Side-chain substitutions in a nanobody against a Pseudomonas tail assembly chaperone

The target, a Pseudomonas tail assembly chaperone or one domain of it: MLVNVETLAQFNEQDFRKMFPNVGFSDTIEAHQVEPLGYTVIEFDDAPALPEGGRLEPGELRREGERVIQAWKVIPPTEKELAGMFERAIQALLNDSAVARGYDSISTAISYAEEPEVERFQKDGIAFRKWRSLVWAYAYEQLAAVTSGDRAQPTVAEFITELPKLELPT

The starting nanobody (VHH): EVQLVESGGGLVQPGRSLTLSCAASGFTVSDKFMGWYRQAPGKQRELVAAIDGDLPIYADSVKGRFTISRDNAKNSIYLQMNSLRPEDTALYYCARLSNQSLFGAQVWGQGTQVTVSS

Computed backbone of the complex, before any changes:
Amino acid sequence: MLVNVETLAQFNEQDFRKMFPNVGFSDTIEAHQVEPLGYTVIEFDDAPALPEGGRLEPGELRREGERVIQAWKVIPPTEKELAGMFERAIQALLNDSAVARGYDSISTAISYAEEPEVERFQKDGIAFRKWRSLVWAYAYEQLAAVTSGDRAQPTVAEFITELPKLELPT
Amino acid sequence: EVQLVESGGGLVQPGRSLTLSCAASGFTVSDKFMGWYRQAPGKQRELVAAIDGDLPIYADSVKGRFTISRDNAKNSIYLQMNSLRPEDTALYYCARLSNQSLFGAQVWGQGTQVTVSS
Repeated sequence: MLVNVETLAQFNEQDFRKMFPNVGFSDTIEAHQVEPLGYTVIEFDDAPALPEGGRLEPGELRREGERVIQAWKVIPPTEKELAGMFERAIQALLNDSAVARGYDSISTAISYAEEPEVERFQKDGIAFRKWRSLVWAYAYEQLAAVTSGDRAQPTVAEFITELPKLELPT
Repeated sequence: EVQLVESGGGLVQPGRSLTLSCAASGFTVSDKFMGWYRQAPGKQRELVAAIDGDLPIYADSVKGRFTISRDNAKNSIYLQMNSLRPEDTALYYCARLSNQSLFGAQVWGQGTQVTVSS
């Protein structure tokens, strides 16, 4: 991306070549080739650290002598995006735990809770059903605390480690 | 419009009983994940009891003393609180929850104050 040093107007290489049709540029236009014309190639600041679920967007351009530097703007996740991250992690934990016990999903495991034909399956179904309820009840408890400011928002990994533990029958 | 309205809070002496009520409107409670939470001054909001379909669950601190129940005809849930202790003093909230998602599914009541003091 090329930039007018005085105005900060930006140009892609294709459009820039049309502006100077009588100038021979290399395949990749270099800063030294365009500096006599009052232009340069944009340089970038180092990327800042991102919050969990955040992204970078281009910030303001600034001049440093003949250099033009692209700053970064950190965009934190929205409340909805952040909630989705926690929700997906909880759902993954529930399903992965059921799969580890040999069921297709948490829903499949729970479906056995009312089926007495195979005692082990029924006992597992009851335990998974109780555990799922405890997990979501805890999650709502902690969401309320974060929303009210009584708790700082945890990372997803921290939150998963503090969830109620599954207790399966032996 | 979906609403939950709590009632039945008050000031009681230790060892006494109270029944909290939560009337739902805009949805039916019959098959929902419903709960009672409480928040004491200076503490985080905590689960007291919940009912998911026909499965009741309780916090360890209230097991044997509190009972959650559902009355589908009145579209309400209740919390029977026996053998009340000063540490049960809190603002009690009724909630509709989800066992499949975190946002967009929950509804909270305004809360009803329970104070246990001699």

The site lies mainly on two helical stretches of the target, Lys80 to Gln91 and Arg129 to Ala145. The nanobody's CDR3 loop spans both, meeting the target's polar Glu87 and Gln91 and aromatic Trp136 and Tyr140. CDR1 and CDR2 gather around target Ser133, while the framework rests along Ala137 to Ala145. Residues are numbered sequentially along each chain, not by an antibody scheme.

All structures and binding effects here are computed, and none is measured. Each mutant is built on and compared with the baseline, the best design so far.

1. F33Q+L55Q+L102I+F103A alters all three CDRs. At the start, the binder's Phe33 lies against target Ser133, Leu55 against Arg129 and Lys130, Leu102 among Glu87, Ala139, Tyr140 and Leu143, and Phe103 against Ala83 and Leu143. The calculation strongly disfavors this mutant and gives it no reliable pose. Losing nonpolar surface at several points is a plausible cause, though no single substitution can be blamed.

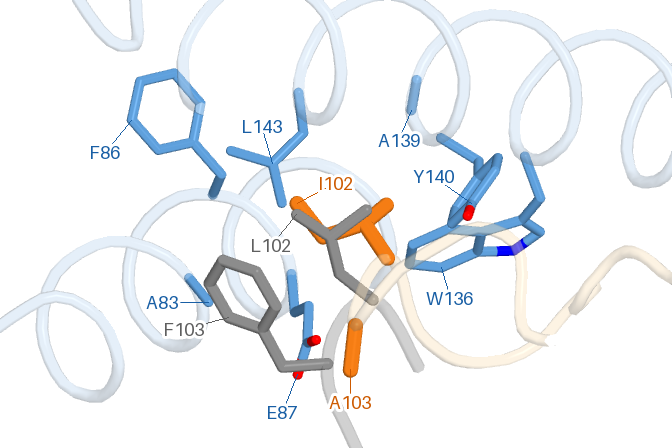
L102I+F103A near target Ala83, Glu87, Tyr140 and Leu143, with old side chains in gray, new ones in orange and target residues in blue. These views use one predicted model apiece and draw its polar contacts as dashes; the description keeps to bonds found in a majority of the models.

2. L97W+Q100K+S101T+F103Y stays within CDR3. Leu97 touches target Tyr140, Gln100 and Ser101 make backbone hydrogen bonds to target Gln91 and Tyr140 respectively, and Phe103 covers Ala83 and Leu143. Computed binding goes up, and this becomes the baseline. Trp97 spreads over target Trp136, Ala137 and Tyr140, while Lys100 only grazes the surface. Thr101 adds a hydrogen bond to target Glu87, and Tyr103 adds a backbone bond to it while lying along Glu79, Lys80 and Ala83. Fuller pairing of Glu87 may explain the gain, but not every substitution need contribute.

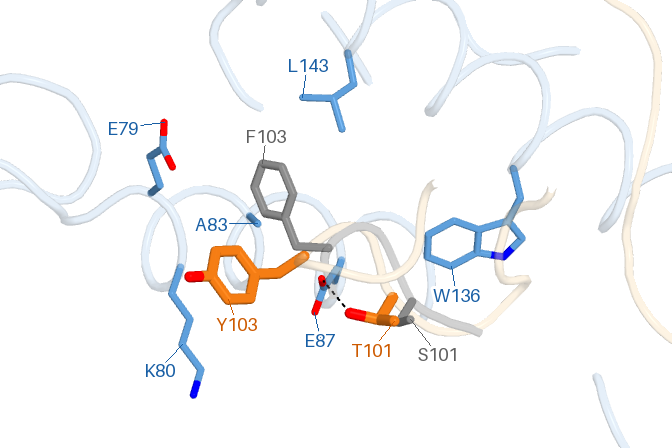
F103Y+S101T beside target Glu79, Lys80, Ala83 and Glu87.

3. D52E+L102R+Y103K lengthens the acid that hydrogen bonds to target Ser133 and replaces two residues with backbone bonds to Glu87. Leu102 also contacts target Trp136, Ala139 and Tyr140. The mutant is far inferior by the score. It cannot be placed with confidence, but one likely difficulty is the cost of burying arginine's charge in leucine's largely nonpolar surroundings.

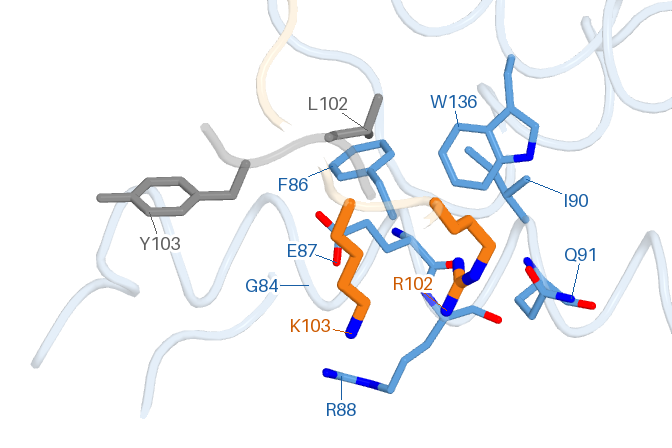
L102R+Y103K laid onto the earlier design's pose, near target Phe86, Glu87, Ile90 and Trp136.

4. S98A+Y103E+Q106M changes Ser98 and Gln106, both hydrogen bonded to target Tyr140, along with the tyrosine lying on Glu79, Lys80 and Ala83. Computed binding goes down sharply, leaving no dependable contacts to inspect. A glutamate at binder position 103 may be repelled by the target's nearby Glu79 and Glu87.

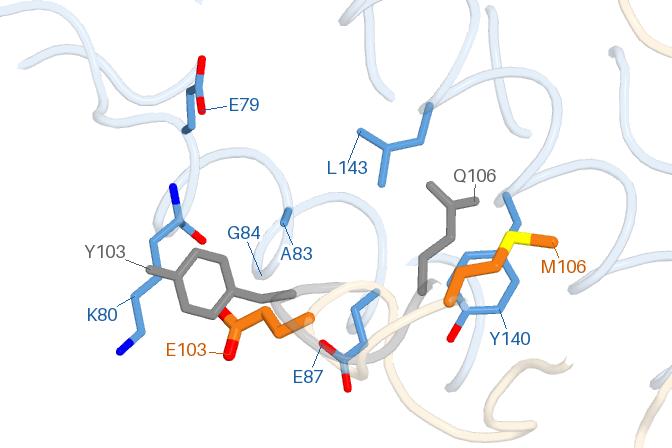
Y103E+Q106M with target Glu79, Lys80, Glu87 and Tyr140.

5. W97L+K100D+Y103P replaces the tryptophan covering target Trp136, Ala137 and Tyr140, the lysine brushing Glu87 and Trp136, and the tyrosine whose backbone bonds to Glu87. The combination is heavily disfavored by the calculation, and its pose is uncertain. Proline is a reasonable suspect, since it restricts the loop's shape and has no amide hydrogen to donate to a carboxylate.

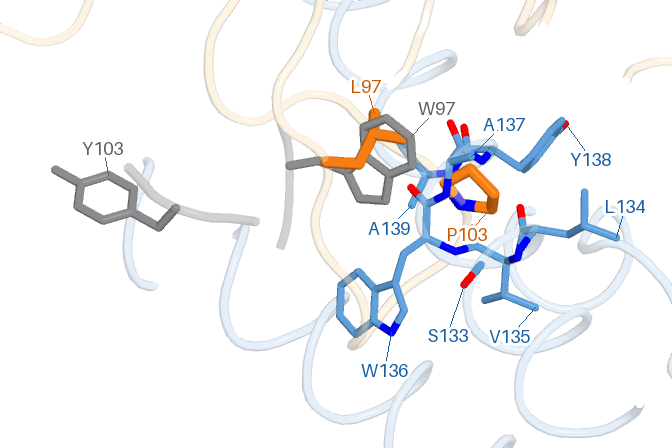
Y103P+W97L overlaid on the earlier design's pose, with target Ser133 through Ala139.

6. K100D+Y103T+Q106A shortens three binder side chains: Lys100, lightly touching target Glu87 and Trp136; Tyr103, on Glu79, Lys80 and Ala83; and Gln106, bonded to the backbone of Tyr140. The mutant is superior by the score, and all three substitutions carry forward. Asp100 makes a backbone hydrogen bond to target Gln91, and Ala106 still touches Tyr140. Thr103 keeps the Ala83 contact and bonds to Glu87 through both backbone and side chain. Nearby, binder Asn99 gains a bond to target Ser133, while Thr101 trades its Glu87 bond for simple contact. A short hydroxyl side chain at 103 probably suits Glu87, although its effect is not isolated.

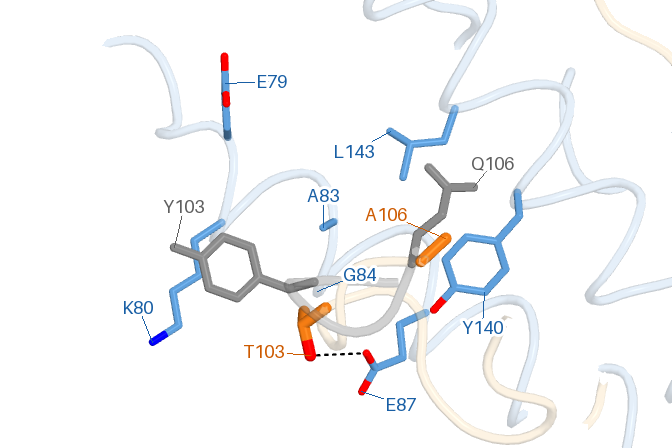
Y103T+Q106A near target Lys80, Ala83, Glu87 and Tyr140.

7. W97L+N99E+T101S+T103F restores three starting residues and changes Asn99, which touches target Arg132 and bonds to Ser133 and Trp136. Trp97 lies over target Trp136, Ala137 and Tyr140, and both threonines contact Glu87. Computed binding falls steeply, with no trustworthy pose. Phenylalanine cannot supply Thr103's hydroxyl bond, and glutamate may fit poorly at 99 despite the positive Arg132 nearby.

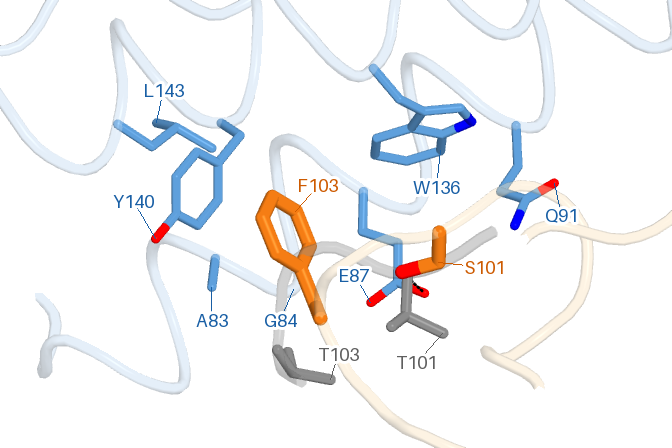
T103F+T101S beside target Ala83, Glu87 and Tyr140.

8. W97L+N99G+T101S+T103P varies the same positions, with Trp97 and Asn99 meeting target Trp136 and the threonines meeting Glu87. The score ranks it far below the baseline, and its contacts are unresolved. Glycine may loosen the loop, while proline at 103 would give up both ways of bonding to Glu87.

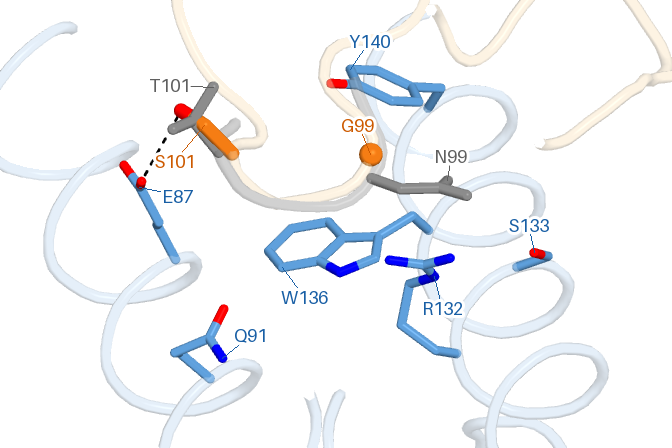
N99G+T101S with target Glu87, Arg132, Ser133 and Trp136.

9. N99L+L102I+A106W affects the asparagine beside target Arg132, Ser133 and Trp136, the leucine nestled among Glu87, Trp136, Ala139, Tyr140 and Leu143, and the alanine on Tyr140. The calculation disfavors it by a wide margin and settles on no clear pose. Leucine lacks asparagine's polar amide, isoleucine branches closer to the backbone, and tryptophan needs much more room than alanine. Any of these could disturb the fit.

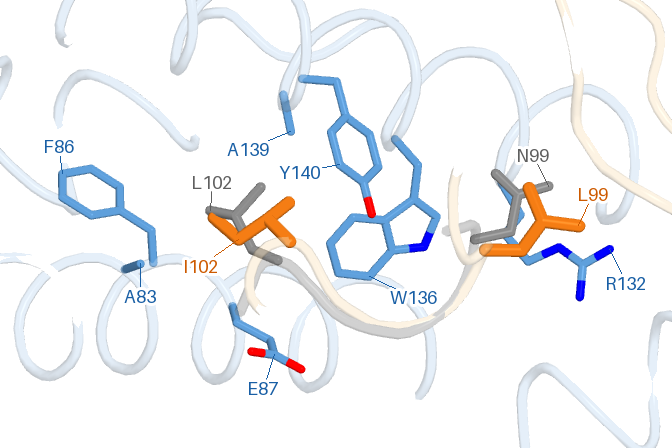
L102I+N99L among target Glu87, Arg132, Trp136 and Tyr140.

10. D52Y+L55Y+T101Q enlarges two CDR2 residues and one in CDR3. Asp52 bonds to target Ser133 and touches Arg129, Leu55 touches Lys130, and Thr101 contacts Glu87 and Tyr140. This mutant is greatly inferior by the score. No reliable placement emerges, but two new rings might crowd the target helix, and replacing Asp52 removes a negative charge from beside its basic residues.

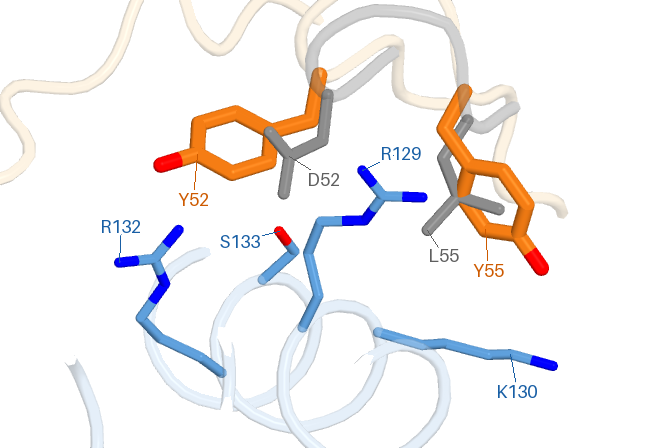
D52Y+L55Y laid onto the earlier design's pose, beside target Arg129, Lys130, Arg132 and Ser133.

11. N99L+T101S+T103P replaces the asparagine bonded to target Ser133 and Trp136 and the two threonines at Glu87. Computed binding drops a long way, and the pose is again in doubt. Trp97 is retained here, so changes at 99, 101 and 103 are enough for a large loss, plausibly by disrupting the loop's hydrogen bonds.

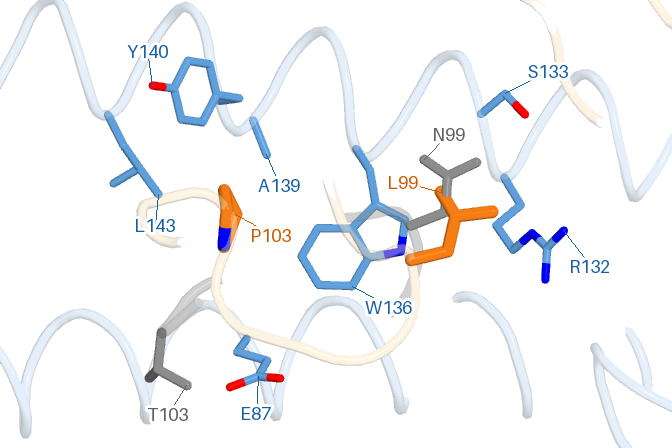
N99L+T103P near target Glu87, Arg132, Ser133 and Trp136.

12. W97L exchanges the tryptophan lying across target Trp136, Ala137 and Tyr140 for a smaller nonpolar residue. The calculation favors it, and it becomes the baseline. Leu97 keeps only the Tyr140 contact. Elsewhere, binder Phe33 and Ile57 settle against target Ser133, with Ile57 leaving Lys130. Binder Ser98 swaps packing on Tyr140 for a backbone hydrogen bond, and Asn99 loses its bond to Ser133. Leucine may let neighboring residues seat better. The result suggests that tryptophan was a passenger in mutant 2, and that mutants 5, 7 and 8 suffer from their other substitutions.

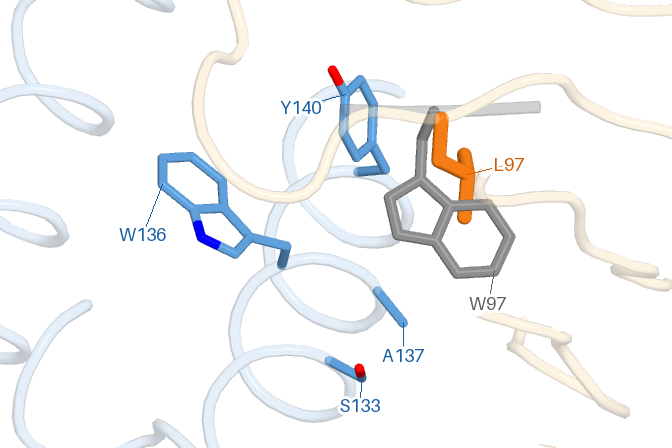
W97L with target Ser133, Trp136, Ala137 and Tyr140.

13. D52A+N99W+T101Y+L102M changes Asp52, bonded to target Ser133; Asn99, at Arg132 and Trp136; and Thr101, now bonded to both Glu87 and Tyr140. Leu102 occupies a pocket formed by target Ala83, Phe86, Glu87, Trp136, Ala139 and Tyr140. Computed binding goes down markedly, and the new contacts cannot be read with confidence. Alanine cannot make Asp52's side-chain bond, and large rings probably fit badly where compact polar residues sat.

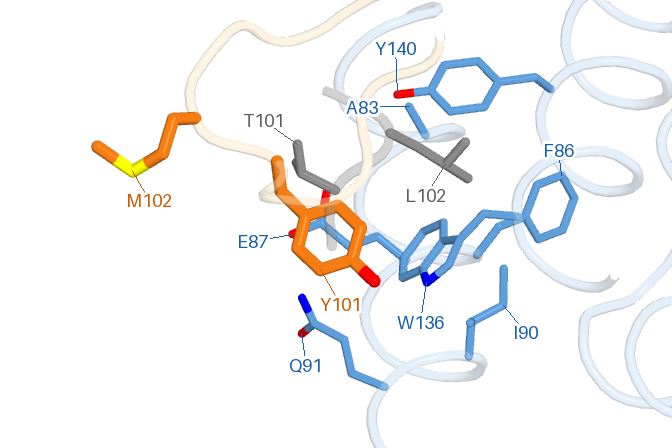
L102M+T101Y overlaid on the earlier design's pose, among target Phe86, Glu87, Trp136 and Tyr140.

14. L97Y+L102F+A105W puts aromatic rings in place of the leucine on target Tyr140, the leucine in the pocket between the helices, and an alanine that just reaches Tyr140. The mutant is far inferior by the score and has no well-defined pose. Crowding seems likely, because all three positions border the same target tyrosine.

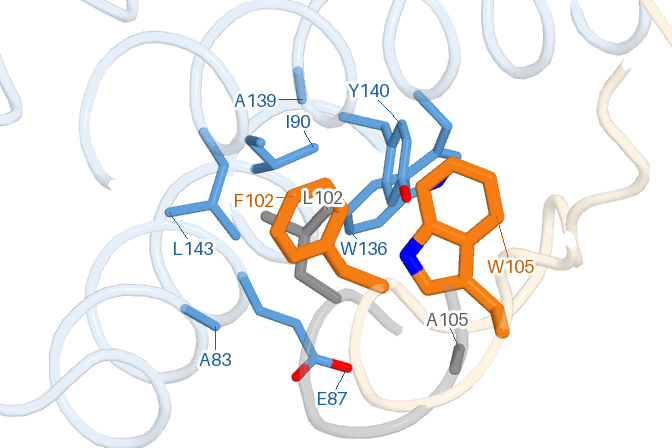
L102F+A105W beside target Trp136, Ala139, Tyr140 and Leu143.

15. N99E+D100N+A106W moves a negative charge one position along CDR3 and enlarges the alanine on target Tyr140. Asn99 touches target Arg132 and has a backbone bond to Trp136, while Asp100 has one to Gln91. The calculation strongly disfavors the mutant. Without a reliable pose, contacts cannot explain the loss, although N99E and A106W each also appear in an earlier disfavored mutant.

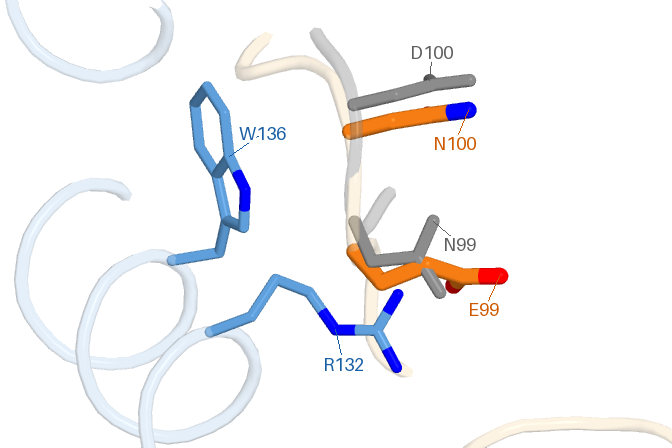
N99E+D100N with target Arg132 and Trp136.

The best design in the series is mutant 12: EVQLVESGGGLVQPGRSLTLSCAASGFTVSDKFMGWYRQAPGKQRELVAAIDGDLPIYADSVKGRFTISRDNAKNSIYLQMNSLRPEDTALYYCARLSNDTLTGAAVWGQGTQVTVSS

It differs from the start by Q100D+S101T+F103T+Q106A, is far superior to it by the score, and has a confidently predicted interface.

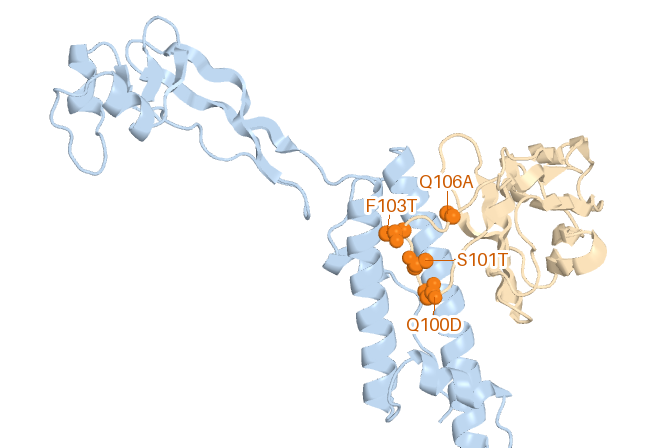
The whole final complex, with the target in pale blue, the binder in pale orange and side chains that differ from the start as orange spheres.

Against this target, the predictions favor a CDR3 that bridges the two helices with modestly sized side chains. Binder Leu102 fills the pocket between them, and Leu97 and Ala106 rest on target Tyr140. Thr101 and Thr103 offer hydroxyls to target Glu87, while Ser98, Asn99 and Asp100 make backbone bonds to Tyr140, Trp136 and Gln91 respectively. Outside CDR3, the favored design keeps Asp52 bonded to target Ser133, with nonpolar Phe33, Leu55 and Ile57 nearby, and framework Tyr37 and Leu47 against target Ala137 and Glu141.

The predictions disfavor every tested mutant that replaces binder Asp52, Leu55, Asn99 or Leu102, puts proline or a charge at 103, goes larger than threonine at 101, or places tryptophan at 105 or 106. These substitutions all come in combinations, so each warning is provisional. Only the preference for leucine over tryptophan at 97 is tested alone, and it shows that a side chain touching more of the target can still give weaker computed binding.